The target is the bacterial 3-hydroxyacyl-ACP dehydratase FabZ.

Target sequence: MDSFSLDCRELQAYQPNRYPFLMIDHVDEVAPGQFARGYKNLTLNEWYFPVHFPDGPNMPGALQLEALAQMLTVAITTLPGLKGKVTHALQHTVRFRREVVPGEKFEILAEVLSWKRGICKGKGTATVNGEIACEADMMITIPEILEQYLPRAKG

Starting binder sequence: GYDHEVKITALLDNMQDALDKPITTENILRAFELGERDAFNSPEKTVTRRYVLNGVTYEVEVKR

In silico complex, binder last:
């Protein structure tokens, strides 16, 4: 197993998410097709804290889930031939265990459970200070690959 | 403390819809937000709602 790391600039070559929805600052380790782990630093300057919420800033649950899904995407799009491919969310189940607030480091682990016919099933866990913030079961697809397994539509 | 579960599904009639319909990050996040809002405004512990965004139906189930 050959694993490697990606800084935020290198990460952009492997997946198309960008501001305001890029939820990963660094990939500490990716083992293509198996797992990826890394983090998002949360500062008060994140665009969502002023509006979510002015009296009590916290990371929106939807964006916590998005961070997990993006890390799962990295675990897949680092496979040969998949660099930079778009993924779409098909189904996610996420459980939230604690609030995540400005000043915290959001640490993310995504693990690939299966990758077949353009569909990835995986699981994710986010921690802050060693405590689980959320956990998810995720199903994503790479539409370009999925298309290869569908009947050819007549033009 | 804080503990709830969200299941969000893009409801597709067939696998071709996964290619043809605009399943976008913005729409998933919006459906998620709507589902949480409706669940936390309900007295029920489990709330399931469907939202149609740009022609895609998202089913969101929230358990508190």
């Amino acid at each position: 197993m050959d694993s490697f790391s990606l800084d935020c600039r290198e990460l952009q070559a492997y997946q198309p998410n960008r501001y305001p929805f890029l939820m990963i600052d660094h990939v500490d380790e990716v083992a293509p097709g198996q797992f990826a782990r890394g983090y998002k630093n949360l500062t008060l300057n994140e665009w969502y804290f002023p509006v979510h919420f002015p009296d009590g800033p916290n990371m929106p649950g939807a964006l916590q889930l998005e961070a997990l899904a993006q890390m799962l995407t990295v675990a897949i799009t680092t496979l040969p031939g998949l660099k930079g491919k778009v993924t779409h969310a098909l189904q996610h189940t996420v459980r939230f265990r604690r609030e995540v607030v400005p000043g915290e480091k959001f640490e993310i682990l995504a693990e690939v459970l299966s990758w077949k016919r353009g569909i990835c099933k995986g699981k994710g866990t986010a921690t802050v200070n060693g405590e689980i913030a959320c956990e998810a079961d995720m199903m994503i697809t790479i539409p370009e690959i999925l298309e290869q397994y569908l009947p050819r539509a007549k033009g | 403390g804080y503990d709830h579960e969200v299941k969000i599904t893009a409801l597709l009639d067939n696998m071709q819809d996964a290619l043809d319909k605009p399943i976008t990050t913005e729409n998933i996040l919006r459906a998620f937000e709507l589902g949480e809002r409706d669940a936390f405004n309900s007295p029920e512990k489990t709330v399931t709602r469907r939202y149609v965004l740009n022609g895609v139906t998202y089913e969101v189930e929230v358990k508190r």

All structures and outcomes here are computed predictions, and none has been checked by experiment.

## Round 1: position 3

The binder's D3, in a loop, forms a salt bridge with the target's R95. What follows from swapping D to E at position 3?

Predicted binding is improved, so this variant becomes the incumbent, the design on which further swaps are made. E3 trades the salt bridge for contact with target R97, and binder K7 loses contact with target T93. The longer acid may simply reach R97 more comfortably.

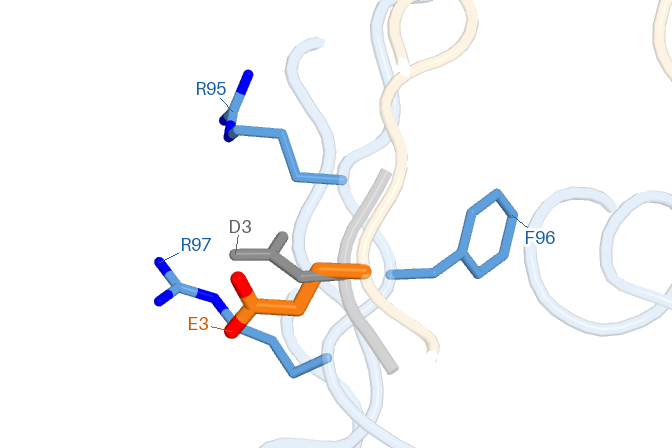
D to E at position 3, with the old side chain gray, the new one orange and target R95, F96 and R97 blue. The close-ups each come from a single predicted structure, whose polar contacts are dashed; the text follows the consensus of the predictions, so the two can differ.

## Round 2: position 12

Binder loop residue L12 only grazes target L90. How does L to F at position 12 fare?

Predicted binding is unchanged, and L12 stays. The ring rests against L90 and binder K7 regains target T93, but these additions appear to count for little.

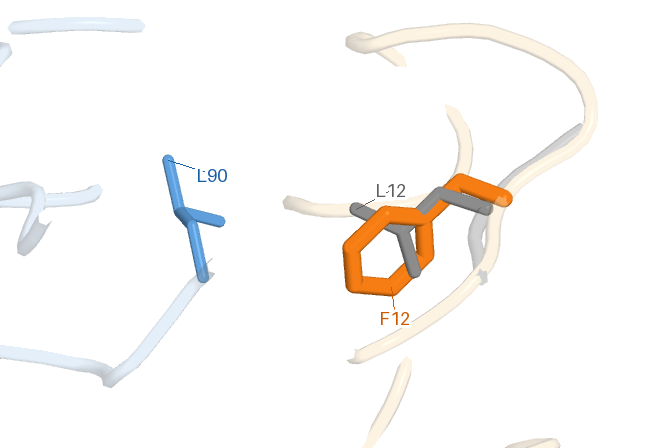
L to F at position 12, beside target L90.

## Round 3: positions 19 and 23

In the binder's first helix, L19 lies against target P143, E147 and L150, while loop residue I23 touches target H88 and makes a backbone hydrogen bond to it. What comes of L to Y at position 19 with I to S at position 23?

The pair leaves predicted binding unchanged and is dropped. Y19 keeps only E147, adding a hydrogen bond to it. S23 retains little contact, but binder P22 meets H88. Gains and losses may cancel.

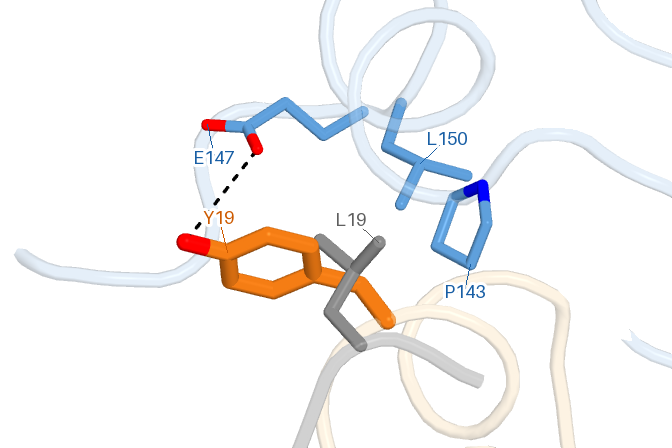
L to Y at position 19, with target P143, E147 and L150.

## Round 4: position 29

L29, in the binder's second helix, contacts target F21, A62 and L63. What does L to H at position 29 do?

Predicted affinity is about the same, so the incumbent stands. Histidine keeps F21 and A62, loses L63 and hydrogen-bonds to target E66. The polar bond may compensate for the lost hydrophobic contact.

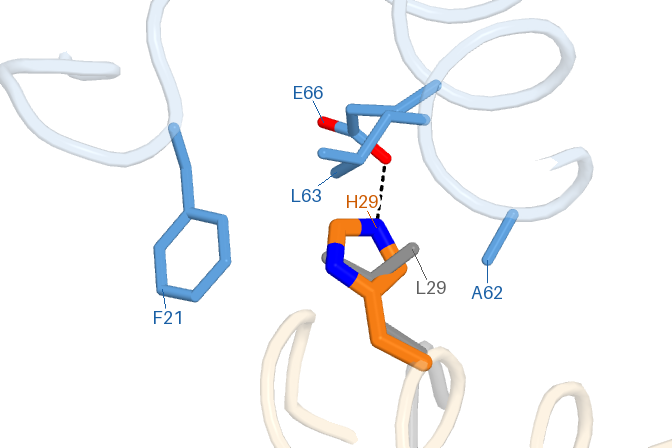
L to H at position 29, among target F21, A62, L63 and E66.

## Round 5: position 32

Farther along that helix, F32 sits against target G61, A62, L65, V94 and F96. What is the effect of F to Q at position 32?

Predicted binding is reduced, and F32 is retained. Glutamine touches only A62, and its polar amide is probably a poor match for this nonpolar patch.

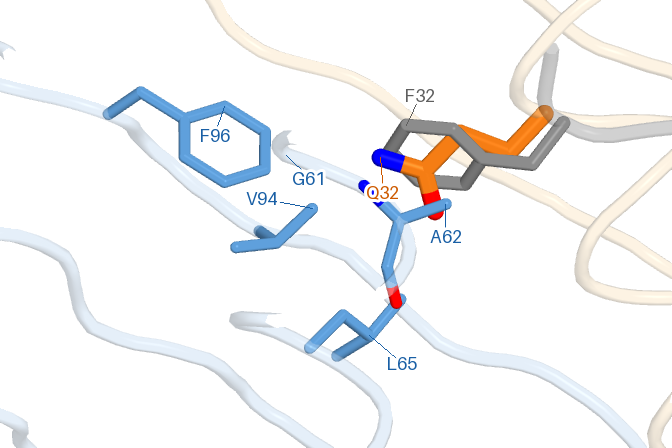
F to Q at position 32, with target G61, A62, L65, V94 and F96.

## Round 6: position 19

Binder L19 still meets target P143, E147 and L150. How does L to V at position 19 compare?

Predicted affinity is higher, and V19 joins the incumbent. Valine contacts target L146 and E147, while target L150 now touches binder Q16 instead of M15. A compact side chain may let the helix settle more snugly.

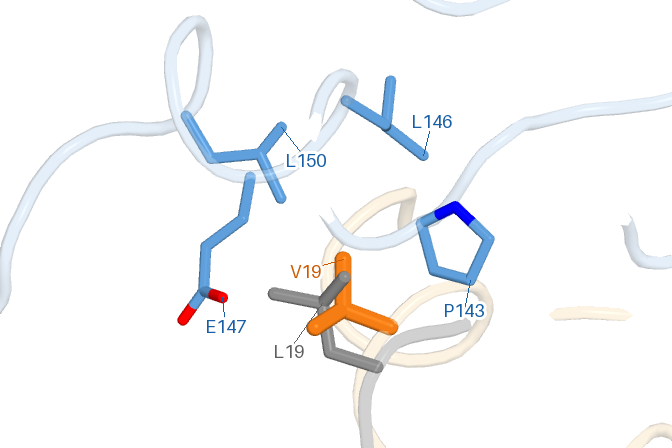
L to V at position 19, near target P143, L146, E147 and L150.

## Round 7: positions 2 and 32

Binder loop residue Y2 touches target F96, R98 and E99, and F32 covers its nonpolar patch. What happens with Y to R at position 2 plus F to I at position 32?

Predicted binding holds level, and neither swap is kept. R2 just brushes F96, I32 reaches only target A62, and binder V6 picks up F96. Isoleucine sheds the same contacts that glutamine did, suggesting that hydrophobicity matters more than reach at position 32, though the second swap clouds the comparison.

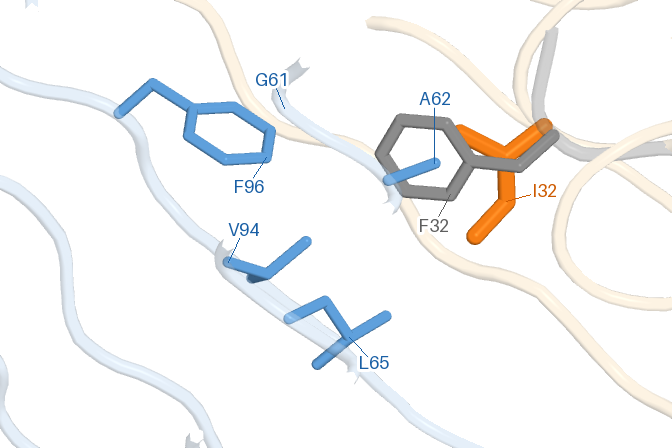
F to I at position 32, with target G61, A62, L65, V94 and F96.

## Round 8: positions 4 and 19

H4, in the binder's first strand, touches target F96 and pairs with its backbone, while V19 contacts target L146 and E147. Where do H to M at position 4 and V to K at position 19 lead?

They lower predicted affinity and are discarded. M4 preserves both interactions with F96. K19 exchanges L146 for target P143 and forms a salt bridge with E147. That bridge may not repay the loss of valine's fit, but either swap could be responsible.

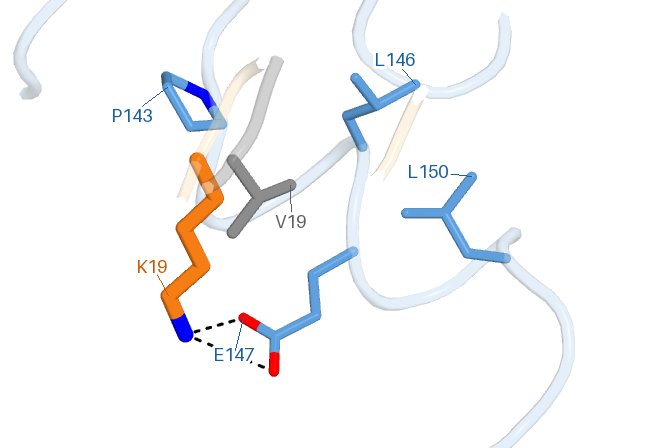
V to K at position 19, near target P143, L146, E147 and L150.

## Round 9: position 15

M15, in the binder's first helix, leans on target L146. What results from M to G at position 15?

Predicted binding is unchanged, and the incumbent keeps M15. With no side chain, glycine makes only faint contact with target L146 and L150, so methionine probably contributes little.

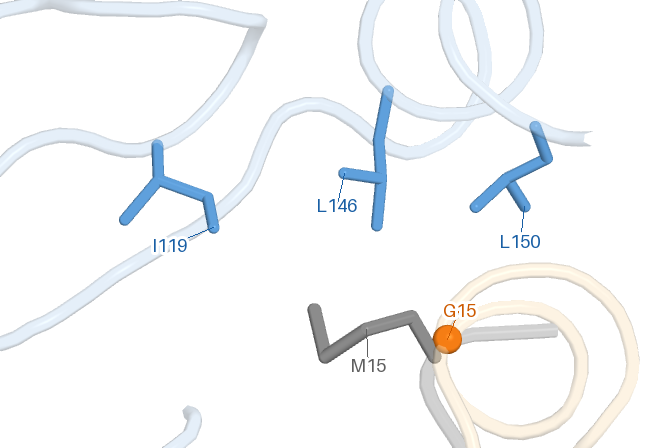
M to G at position 15, with target I119, L146 and L150.

## Round 10: position 9

Binder strand residue T9 touches target Q91 and hydrogen-bonds to it. How does the design respond to T to V at position 9?

Predicted affinity stays about level, and T9 remains. Valine, similar in shape but lacking the hydroxyl, keeps the contact without the hydrogen bond. That bond therefore seems dispensable.

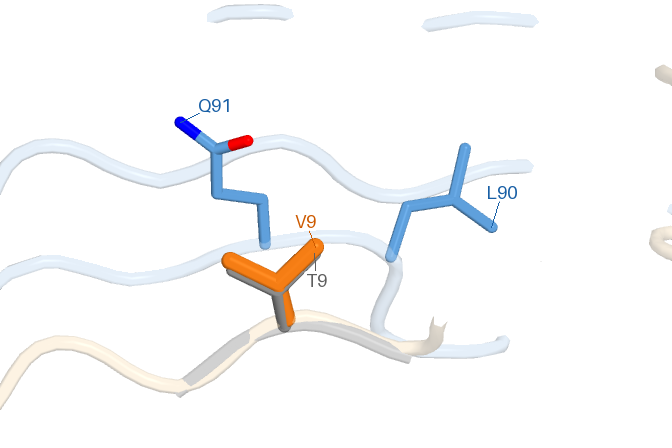
T to V at position 9, beside target L90 and Q91.

## Round 11: position 32

The binder's F32 ring spans target G61, A62, L65, V94 and F96. What about F to Y at position 32?

The swap leaves predicted binding unchanged and is not adopted. Tyrosine holds all those contacts except V94, presumably because it offers much the same nonpolar ring.

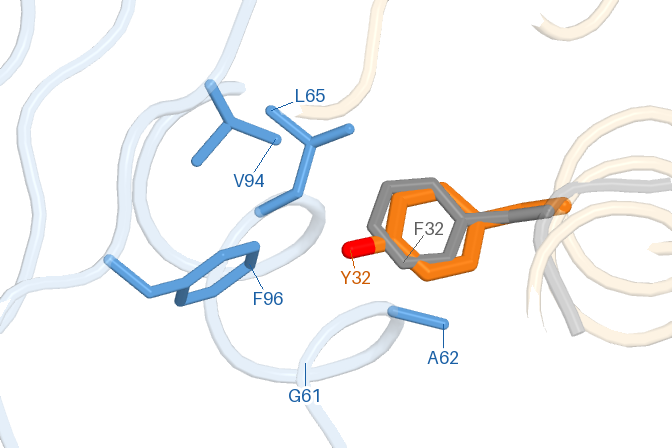
F to Y at position 32, with target G61, A62, L65, V94 and F96.

## Round 12: positions 5 and 23

Binder E5 lies along target T93 and R95 from the strand, and I23 meets target H88 from a loop. How do E to A at position 5 and I to E at position 23 fare together?

Predicted binding is reduced, so both are set aside. A5 loses T93. E23 stays against H88 and hydrogen-bonds to the backbone of target A89. The cost could come from trimming the strand contact or from partly burying a charge; this round cannot separate them.

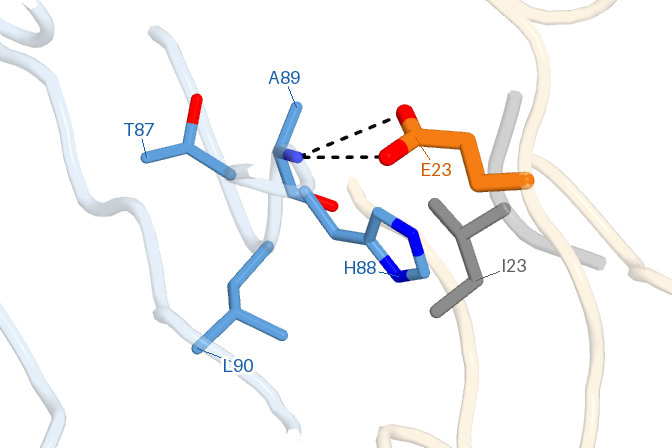
I to E at position 23, alongside target T87, H88, A89 and L90.

## Round 13: positions 10 and 29

Binder strand residue A10 pairs with the backbone of target L90, and L29 contacts target F21, A62 and L63. What follows from A to V at position 10 with L to I at position 29?

Together they improve predicted binding, and both enter the incumbent. V10 keeps the backbone bond and now also nestles against L90, while I29 has the same partners as leucine. Valine suits strands and adds nonpolar surface, which may help, but neither swap can be credited alone.

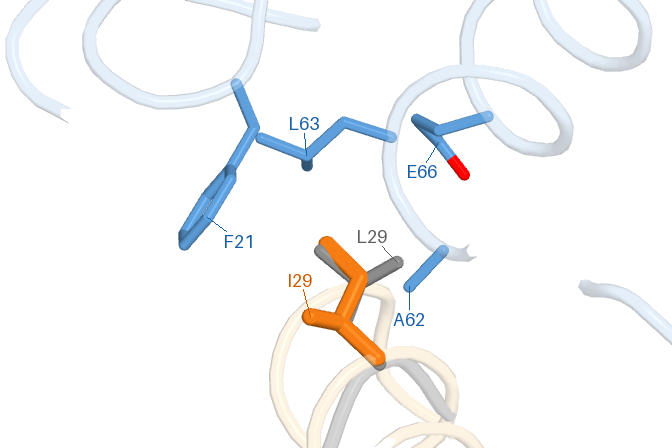
L to I at position 29, among target F21, A62, L63 and E66.

## Round 14: position 25

T25, in the binder's second helix, touches target F21 and E66. What does T to K at position 25 bring?

Predicted affinity is much the same, and T25 stays. Lysine keeps both contacts, adding a salt bridge with E66 and a hydrogen bond to target N17. The cost of immobilizing a flexible side chain and stripping its water may offset these bonds.

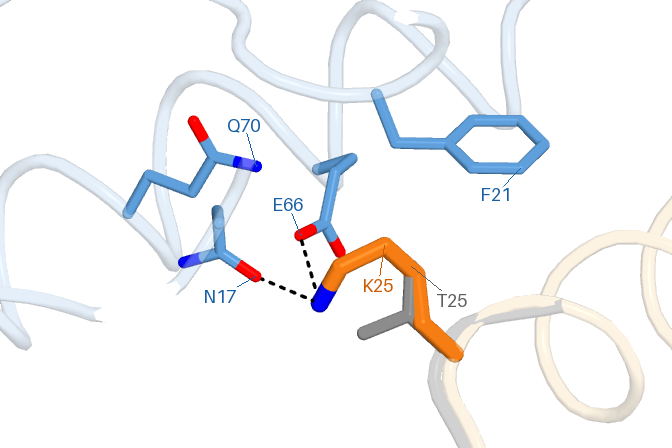
T to K at position 25, with target N17, F21, E66 and Q70.

## Round 15: positions 6 and 18

Binder strand residue V6 pairs with the backbone of target V94, while A18, in the first helix, skims target H88, L90, P143 and L146. What is the result of V to Y at position 6 plus A to I at position 18?

Predicted affinity is lower, and the incumbent stands. I18 makes fuller contact with L90, P143 and L146. Y6 keeps its backbone bond and reaches target F96, but binder Y2 loses target F96, R98 and E99. Crowding by either larger residue is plausible.

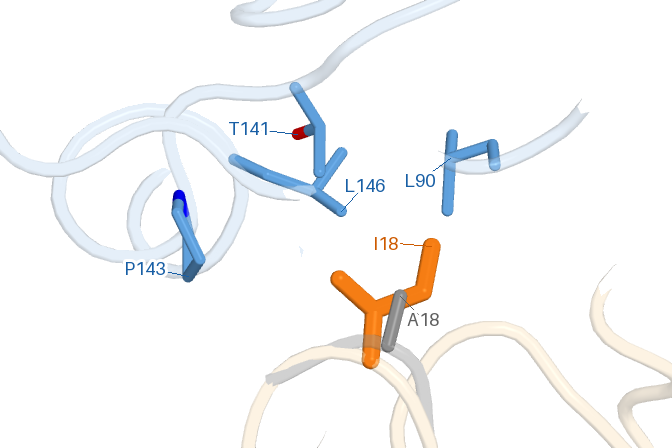
A to I at position 18, near target L90, T141, P143 and L146.

## Round 16: position 2

In the incumbent, Y2 rests against target F96, R98 and E99. How does Y to L at position 2 turn out?

Predicted binding is unchanged, and Y2 is kept. Leucine manages only a glancing touch on E99, which suggests that tyrosine's contacts are optional and that their loss alone does not explain round 15.

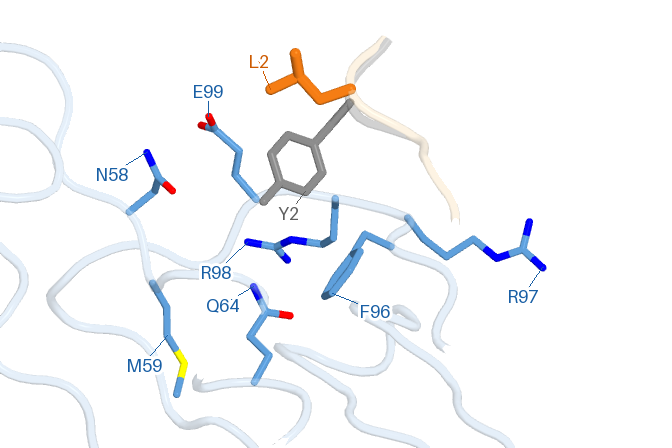
Y to L at position 2, with target residues including F96, R97, R98 and E99.

## Round 17: positions 16 and 29

Q16, in the binder's first helix, touches target L150, and I29 meets target F21, A62 and L63. What comes of Q to R at position 16 with I to V at position 29?

There is no appreciable change in predicted binding, and neither swap carries forward. R16 keeps L150, adding a salt bridge with target E147 and a hydrogen bond to the backbone of target P151. V29 retains its partners. The contacts do not explain why the extra bonds bring no gain.

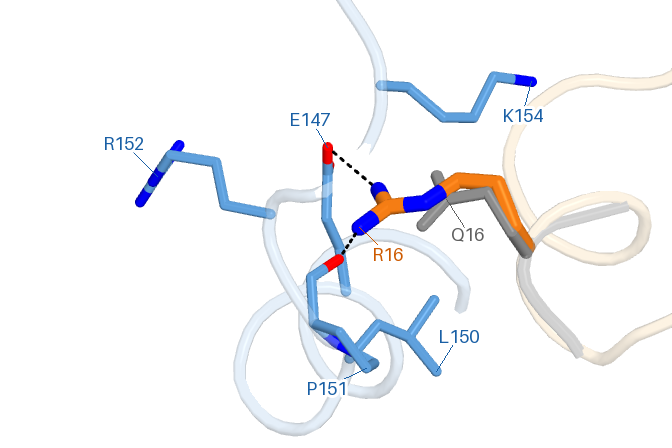
Q to R at position 16, near target E147, L150 and P151.

## Round 18: position 12

Binder L12 remains at the fringe of target L90. What is the effect of L to M at position 12?

Predicted affinity holds steady, so L12 stays. Like phenylalanine, methionine makes closer contact with L90, again suggesting that this loop position has little influence.

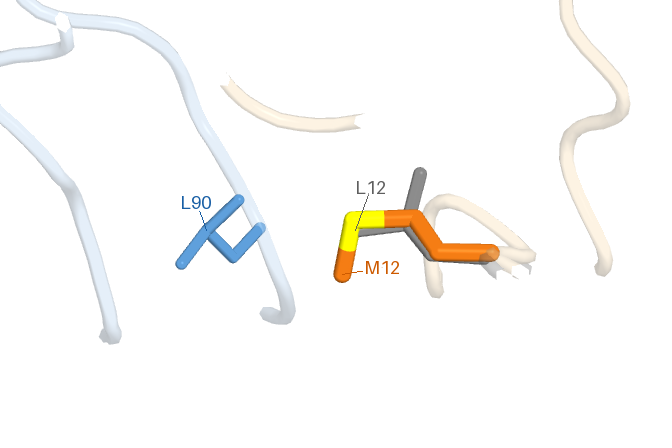
L to M at position 12, beside target L90.

## Round 19: position 6

Binder V6 shares a backbone hydrogen bond with target V94. What does V to R at position 6 do?

It reduces predicted binding, and V6 is retained. Arginine keeps the bond and gains contact with target V94 and F96. A long, charged side chain probably fits poorly among these hydrophobic residues, and excess bulk would also be consistent with the tyrosine variant.

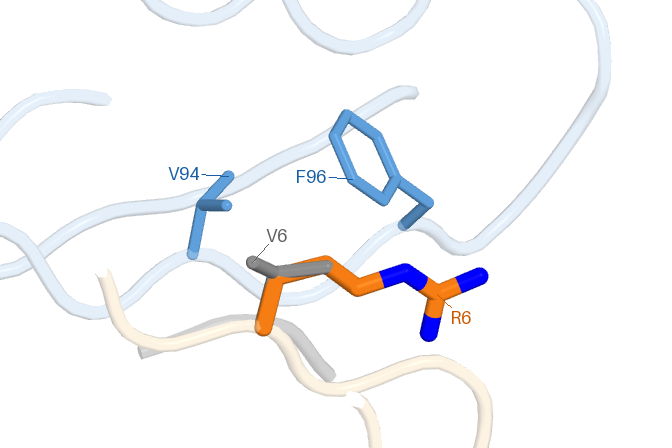
V to R at position 6, with target V94 and F96.

## The final design and what the predictions favor

The best design overall is: GYEHEVKITVLLDNMQDAVDKPITTENIIRAFELGERDAFNSPEKTVTRRYVLNGVTYEVEVKR

It carries D to E at position 3, A to V at position 10, L to V at position 19 and L to I at position 29. Its predicted binding is far better than that of the starting design, and its interface is modelled with confidence.

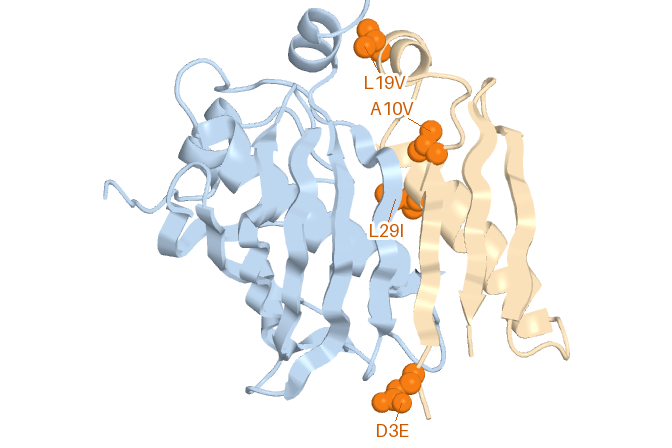
The final complex, with the target pale blue, the binder pale orange and side chains that differ from the start as orange spheres.

The predictions favor a binder strand whose positions 4, 6, 8 and 10 pair with the backbone of target F96, V94, H92 and L90. Compact valine suits position 6, and glutamate is preferred to aspartate at position 3, beside target R97. Valine at 10 is favored together with isoleucine at 29, which covers target F21, A62 and L63.

Elsewhere in the binder's helices, they favor a small hydrophobic residue at 19, against target P143, L146 and E147, and a largely nonpolar one at 32, facing the patch around target A62 and L65. Binder positions 2, 9, 12, 15, 16 and 25 appear tolerant, and extra salt bridges or hydrogen bonds are no guarantee of higher predicted affinity.

The predictions argue against arginine at 6 and glutamine at 32. They also disfavor the binder combinations M4 with K19, A5 with E23, and Y6 with I18, without showing which member of each pair is at fault.